The starting design was a helical minibinder of 89 residues, modelled against a putative pre-16S rRNA nuclease from Pseudomonadota.

Target sequence: MNDHTCTYLAFDYGEKYIGVAVGSSHSRLAEPVTTLRGSAKNPDWVRISRLLEEWRPDALVVGLPLNMDGSDNPMTRAARAFGQSLKERYNLPLHMVDERLSTLAARDILNEAGVPMRRHKSRLDQVAAQTILQAFLNELPGETP

Starting binder: GLEEMKEILERAEEKFREFLRYARENGYFDKNEEAEEYAFEYILELIQILNELYRLVRKFENGEESEELMNEGEQLFDEFEDLIEDFKQ

Predicted complex (target, then binder):
Amino acid sequence: MNDHTCTYLAFDYGEKYIGVAVGSSHSRLAEPVTTLRGSAKNPDWVRISRLLEEWRPDALVVGLPLNMDGSDNPMTRAARAFGQSLKERYNLPLHMVDERLSTLAARDILNEAGVPMRRHKSRLDQVAAQTILQAFLNELPGETP
Amino acid sequence: GLEEMKEILERAEEKFREFLRYARENGYFDKNEEAEEYAFEYILELIQILNELYRLVRKFENGEESEELMNEGEQLFDEFEDLIEDFKQ
């Protein structure tokens, strides 16, 4: 007798910070975990490895920061490269999730209003990662036969 | 249906912009870290509700419409407004 539960780690890839969230196929709830420091071109692979040891995910999720018209931008390419590196380094299934209708839109509104976001970036990144993972979990097939 | 859900999202975005203008005009971003932190707690909760509304719009665009989801959207909007009103106390 066993429900097969998969654990997922999700990453919101950014140039200076990567937001991290965790969730499971059983609960279908995403929760924020932490924010990783590192350059976009040189992620902190030591910290990432420690997260994988702690949470032992069965699969990984990476957000795709597409332009609103669905086209790629430099960050989209960097996110894809990051995802490919995760897959190669850890040999886990990788899912890319469209971010266009989430924290990015709210970020534009905050920028338009002149909201000082610098001190709150870590929490925004974690919420973004949580949103990415929650969208992924909501789309999982739900029923056991 | 979809157009109604999109209207809910658009109204929430308009209310969010009004909320941010209110907070700025009342000095929440100009004074000190405590005032900014207080306002940002609300900003984060409002963003999470917006993210849920975006999710509902996406579901409706994919053909997953239902009365239950429409009710969820309306409830999320009510919670959104309640938070803004609580802040303005």
């Amino acid at each position: 007798m066993n429900d097969h539960t998969c654990t997922y780690l999700a990453f919101d890839y950014g140039e200076k910070y990567i937001g991290v969230a965790v969730g499971s196929s059983h609960s279908r709830l995403a929760e924020p975990v932490t924010t990783l420091r590192g350059s976009a071109k040189n992620p902190d692979w030591v910290r990432i490895s420690r997260l994988l040891e702690e949470w032992r995910p069965d699969a990984l999720v990476v957000g795709l920061p597409l332009n609103m018209d669905g086209s790629d931008n430099p960050m989209t390419r960097a996110a894809r490269a990051f995802g490919q590196s995760l897959k190669e380094r850890y040999n886990l299934p990788l899912h890319m999730v469209d971010e266009r209708l989430s924290t990015l839109a709210a970020r534009d509104i905050l920028n338009e209003a002149g909201v000082p976001m610098r001190r709150h970036k870590s929490r925004l990144d974690q919420v973004a990662a949580q949103t990415i993972l929650q969208a992924f979990l909501n789309e999982l097939p739900g029923e056991t036969p | 249906g979809l157009e109604e859900m999109k209207e809910i999202l658009e109204r929430a975005e308009e209310k969010f912009r009004e909320f941010l203008r209110y907070a700025r005009e009342n000095g929440y971003f100009d004074k000190n870290e405590e005032a900014e932190e207080y306002a940002f707690e609300y900003i984060l909760e409002l963003i999470q509700i917006l993210n849920e509304l975006y999710r509902l719009v996406r579901k409706f665009e994919n053909g997953e419409e239902s009365e239950e989801l429409m009710n969820e959207g309306e409830q999320l909007f009510d919670e959104f407004e309640d938070l803004i009103e609580d802040f303005k106390q």

The binder lay with its first two helices against a mostly helical face of the target. Phe16 and Leu20 on its first helix covered the target's Ile109 and Leu110, and its loop residue Phe29 rested against target Val115 and Pro116. From the second helix, Phe40 and Leu44 met target Leu124, nearby glutamates paired with target Arg119 and Arg123, and Gln48 and Asn51 hydrogen-bonded to target Gln130 and Thr131, respectively.

All structures and effects described here are model predictions, and none has been tested experimentally. Each mutant was built from and compared with the baseline, the best design up to that point.

F40W/Q48F was predicted to stabilize the complex and became the baseline. Trp40 kept the phenylalanine's contacts with target Val115, His120 and Leu124, extended to Leu110 and Met117, and hydrogen-bonded to the backbone of Pro116. Phe48 gave up the hydrogen bond to target Gln130 but spread across Val127, Gln130, Thr131 and Gln134. Both larger side chains probably buried more surface, though their shares of the gain could not be separated.

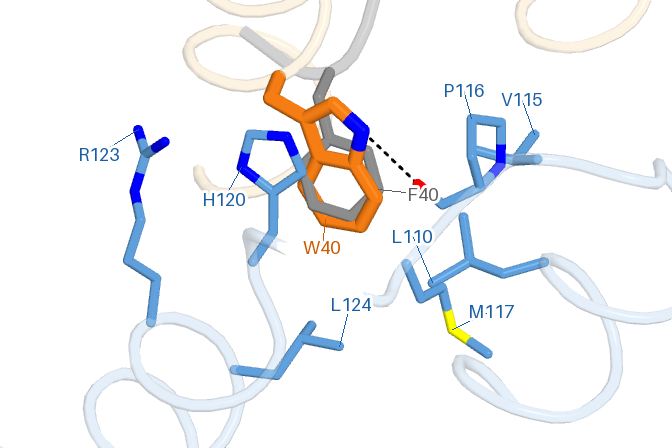
F40W, with the old side chain in gray, the new one in orange, and target residues including Leu110, Pro116, Met117 and Leu124 in blue. Each close-up shows one of several predicted models, with close polar atoms joined by dashes; the discussion ignores those that don't recur across predictions.

L20Y/Y54S was predicted to destabilize the complex severely. Leu20 had sat among target Ile109, Leu110, Ala113 and Val115, whereas the tyrosine reached only the last two. Ser54 lost the contact with target Leu101 and merely grazed Ala105. The binder's Phe29 also came away from target Val115 and Pro116, suggesting that the disturbance spread beyond the changed positions.

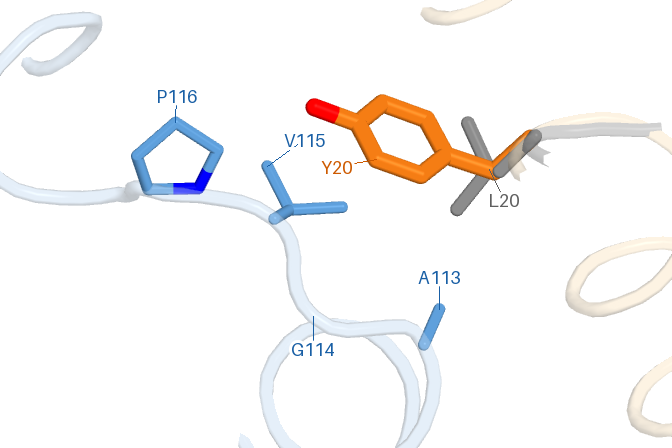
L20Y near target Ala113, Gly114, Val115 and Pro116, with the old binder superposed on the new pose.

A large predicted destabilization followed from L20M/W40Q, which could not be placed on the target with confidence. There were therefore no new contacts to interpret. Both original residues had touched target Leu110 and Val115, and putting a flexible methionine and a polar glutamine against this nonpolar patch may have left it poorly filled.

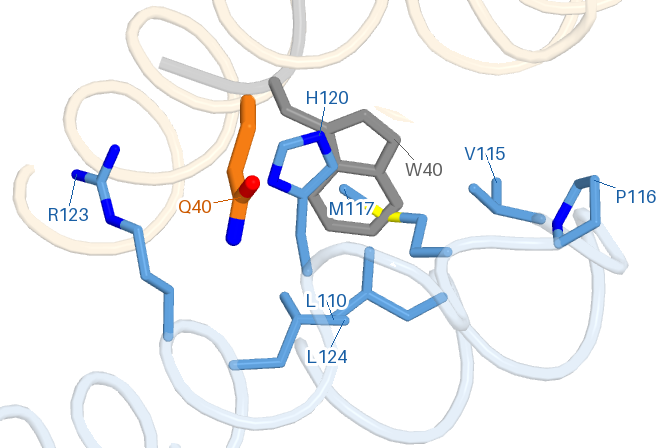
W40Q among target Leu110, Val115, Met117, His120 and Leu124.

W40S/L44D was also predicted to be strongly destabilizing, again without a reliable binding mode. Serine removed nearly all the bulk of Trp40, while aspartate put a charge where Leu44 had met target Arg123, Leu124 and Val127. Although the arginine offered an opposite charge, burying a carboxylate beside leucine and valine would probably be costly.

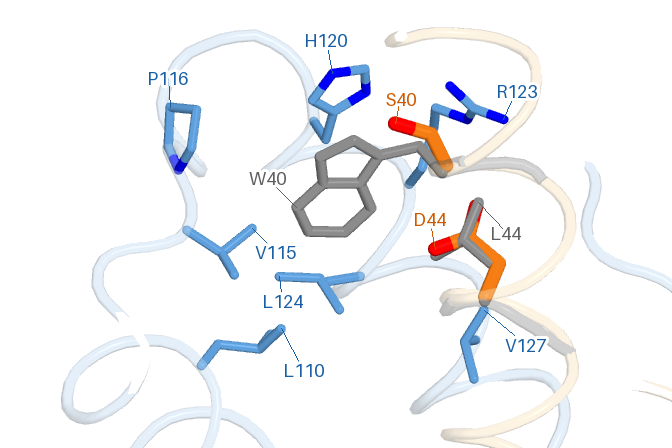
W40S/L44D superposed on the earlier design's pose, near target Leu110, His120, Arg123, Leu124 and Val127.

R17M/Y54F left the predicted stability essentially unchanged and was not kept. Met17 traded the arginine's salt bridge to target Glu112 for close contact with Glu112 and Ala113, while still touching Ile109. Phe54 lay against target Leu101 just as the tyrosine had. Neither the salt bridge nor the hydroxyl appeared essential, although opposing effects could have cancelled.

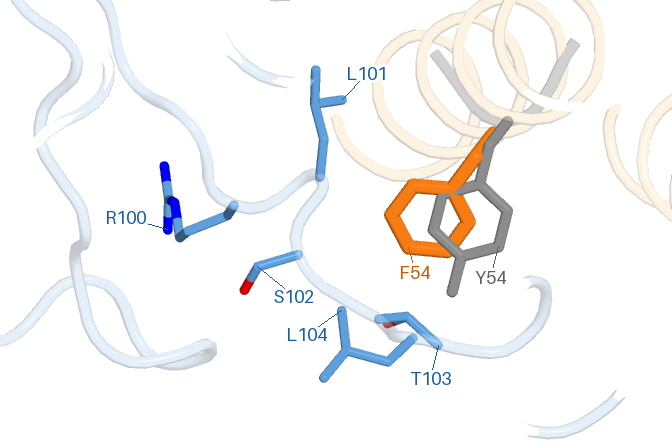
Y54F beside target residues Arg100 to Leu104, including Leu101.

F16E/F29W was predicted to destabilize the complex. Glu16 scarcely reached target Ile109 and Leu110, which the phenylalanine had covered, and the binder's Trp40 also lost Leu110. Trp29 touched the same target residues as Phe29, Val115 and Pro116. The likelier cause was the replacement of a nonpolar ring with a charge at position 16, though neither change was tried alone.

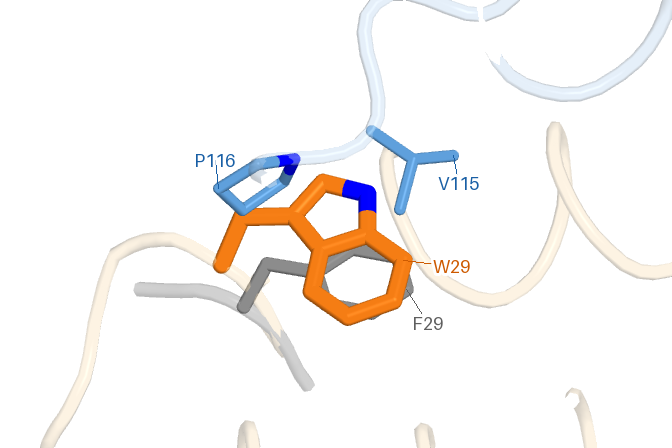
F29W against target Val115 and Pro116.

With Y54F/R58K, the complex was predicted to be about as stable as before, so the baseline stood. Phe54 now spanned target Leu101, Ser102, Thr103 and Leu104, and Lys58 preserved the arginine's contact with Leu101. Elsewhere, the binder's Glu13 left target Ile109 and its Asn51 left Thr103. These conservative changes seemed to redistribute contacts without a net benefit.

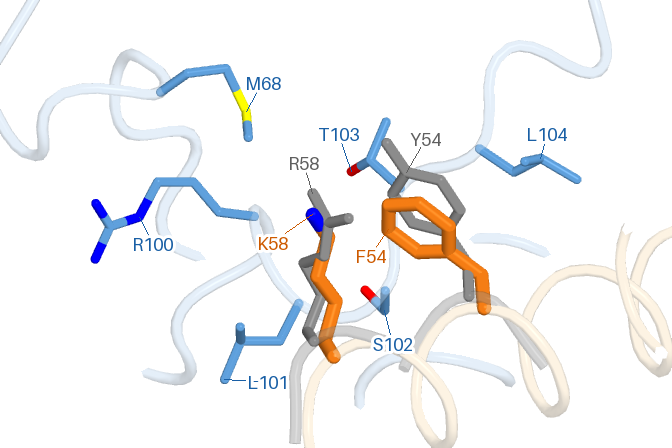
Y54F/R58K near target Met68 and the stretch from Arg100 to Leu104.

W40L/L44M was predicted to destabilize the complex greatly. Leu40 touched only target His120 and Arg123, giving up the tryptophan's contacts with Leu110, Val115, Met117 and Leu124 and its backbone hydrogen bond. Met44 kept target Arg123 and Val127 but also lost Leu124, and the binder's Glu33 no longer paired with target Arg119. Both replacements were hydrophobic, so size and shape apparently mattered here as well.

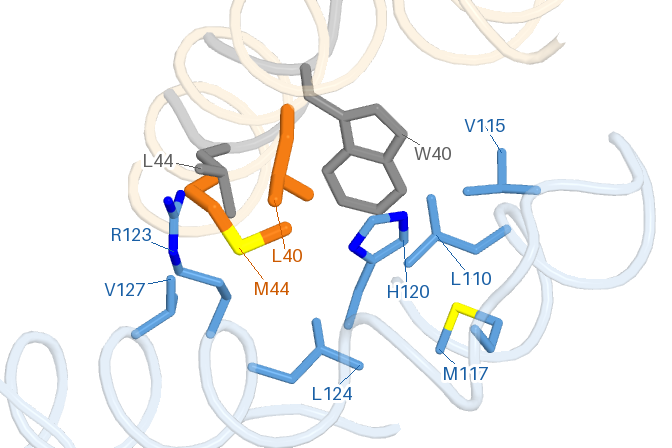
W40L/L44M with target Leu110, Val115, His120, Arg123, Leu124 and Val127.

I47V/E72M was predicted to stabilize the complex, and both changes were carried forward. Despite being smaller than isoleucine, Val47 kept target Ala106 and added Leu124, perhaps by letting the helix settle differently. Position 72, on the binder's third helix, had no consistent target contact before or after, and Trp40 lost its contact with target Leu110. The contacts did not fully explain the gain.

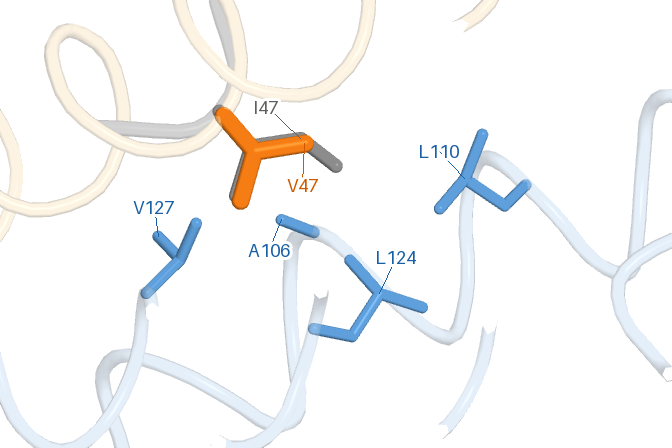
I47V among target Ala106, Leu110, Leu124 and Val127.

R24K/L69R had no clear effect on predicted stability and was set aside. Lys24 retained the hydrogen bond to the backbone of target Ala113 but lost the arginine's interactions with Gly114. Arg69 formed a salt bridge with target Glu139, where the leucine had made no lasting contact. The gain and loss may have balanced, or both may have been too exposed to water to matter much.

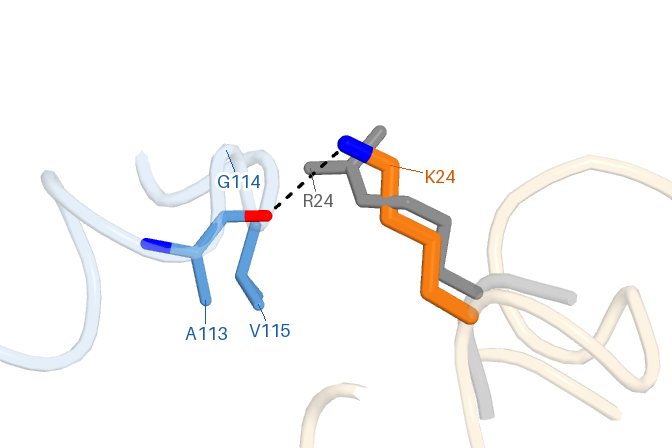
R24K beside target Ala113, Gly114 and Val115.

The mutant E36K/E37A was predicted to destabilize the complex. Glu36 had formed a salt bridge with target Arg119 and a hydrogen bond with His120, whereas Lys36 brought a positive charge close to that arginine. Ala37 lost the salt bridge to target Arg123, which paired with the binder's Glu41 instead. That substitute was apparently insufficient, consistent with this basic stretch of the target preferring acidic partners.

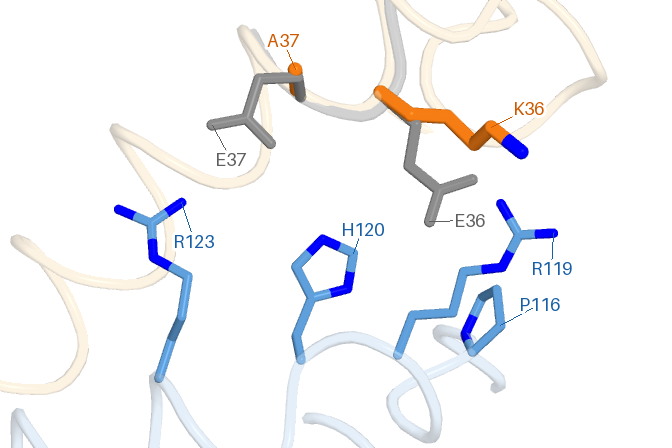
E36K/E37A near target Pro116, Arg119, His120 and Arg123.

For L20F/E41Y, the prediction was a destabilized complex. Phe20 reached the same target residues as leucine, namely Ile109, Leu110, Ala113 and Val115, but the binder's neighboring Phe16 lost Leu110. Tyr41, like the glutamate before it, only brushed target Arg123. The ring at position 20 may have crowded its neighbor, and removing a negative charge near the arginine may also have contributed.

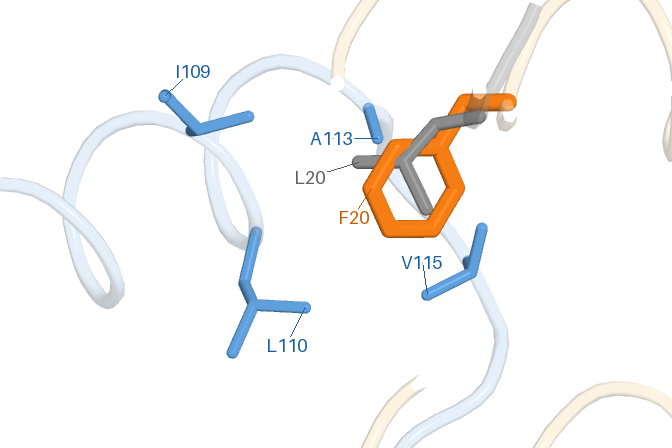
L20F among target Ile109, Leu110, Ala113 and Val115.

F16W/E52N was predicted to stabilize the complex and was adopted as the baseline. Trp16 still covered target Ile109 and Leu110 and added a hydrogen bond to the backbone of Ala106, which a phenylalanine side chain cannot donate. Asn52 largely withdrew from target Gln134. Elsewhere, the binder's Leu50 reached target Ala106 and its Arg55 hydrogen-bonded to Ser102, while Trp40 lost its bond to Pro116. The indole at position 16 was a plausible source of the gain, but it was not tested alone.

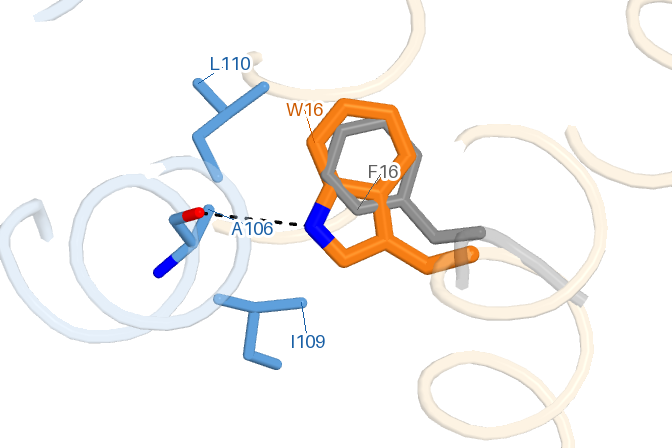
F16W with target Ala106, Ile109 and Leu110.

L20V/F29L brought a large predicted destabilization. The shorter Val20 kept target Ala113 and Val115 but no longer reached Ile109 or Leu110, and Leu29 made only marginal contact with Val115 and Pro116. The binder also lost the hydrogen bond from Trp16 and the salt bridge between Arg17 and target Glu112. Shrinking both side chains seemed to loosen the first helix's hold.

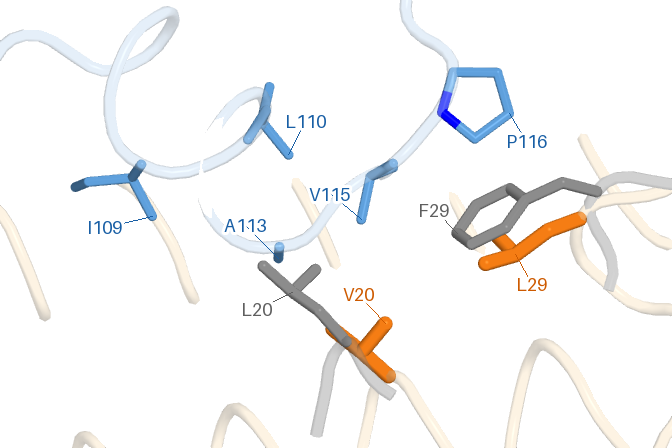
L20V/F29L near target Ile109, Leu110, Ala113, Val115 and Pro116.

W40F/F48Q, which restored the starting residues at both positions, was predicted to destabilize the complex sharply and yielded no dependable pose. It removed the tryptophan that lay against target Val115, Met117, His120 and Leu124, and the ring that stretched from Val127 to Gln134. This supported the value of the pair without separating them. Why the starting design had tolerated the same residues remained unclear.

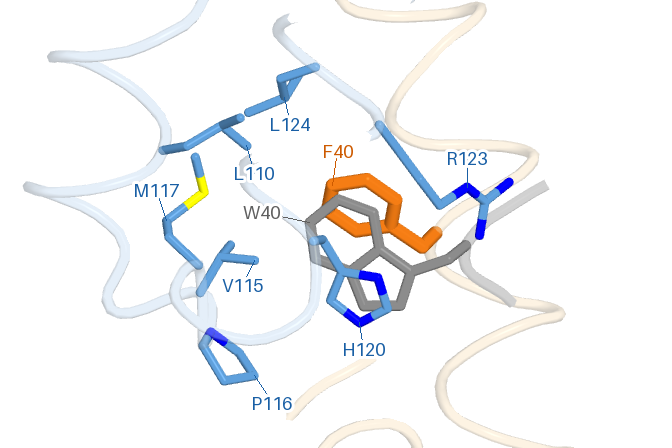
W40F among target Val115, Pro116, Met117, His120 and Leu124.

I43V/N51Q was predicted to be heavily destabilizing. Val43 still touched target Leu110, and Gln51 kept the hydrogen bond to Thr131 but lost Thr103. Farther away, the binder's Glu13, Leu20 and Phe29 lost target Ile109, Val115 and Pro116, respectively. The longer amide or the smaller valine may have shifted the binder, but the local contacts hardly accounted for so large an effect.

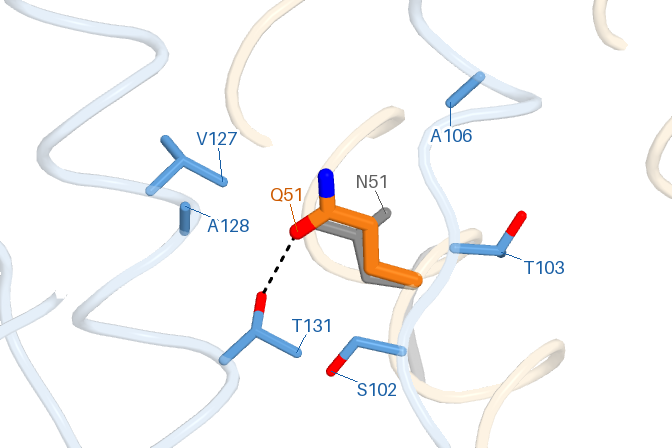
N51Q near target Ser102, Thr103, Val127 and Thr131.

The best design overall was the baseline reached with F16W/E52N, which carried F16W/F40W/I47V/Q48F/E52N/E72M relative to the start. Its interface was modelled with confidence, and its complex was predicted to be far more stable than the starting one.

Final binder: GLEEMKEILERAEEKWREFLRYARENGYFDKNEEAEEYAWEYILELVFILNNLYRLVRKFENGEESEELMNMGEQLFDEFEDLIEDFKQ

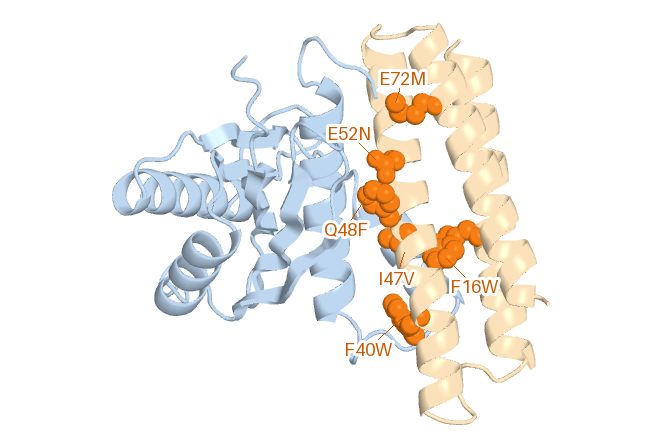
The whole final complex, with the target in pale blue, the binder in pale orange and the side chains that differ from the start as orange spheres.

The predictions favored a binder that filled the target's nonpolar surface around Ile109, Leu110, Val115 and Leu124 with closely fitting side chains. That meant tryptophans at binder positions 16 and 40, leucines at 20 and 44, an aromatic ring at 29, and a phenylalanine at 48 lying across target Val127 and Thr131. Valine suited position 47, and mutants that kept Ile43 and Asn51 fared much better than the one that altered both. At the edge, acidic residues at 36 and 37 were favored opposite target Arg119 and Arg123, while the changes at 17, 24 and 58, and phenylalanine at 54, made little difference.

The predictions argued against smaller or polar residues at binder positions 16, 40 and 44, and against a positive charge facing target Arg119. Added bulk was not always favored either, since every mutant that replaced Leu20, with a larger or a smaller residue, lost predicted stability. Because all changes came in pairs, these preferences for individual positions remained inferences.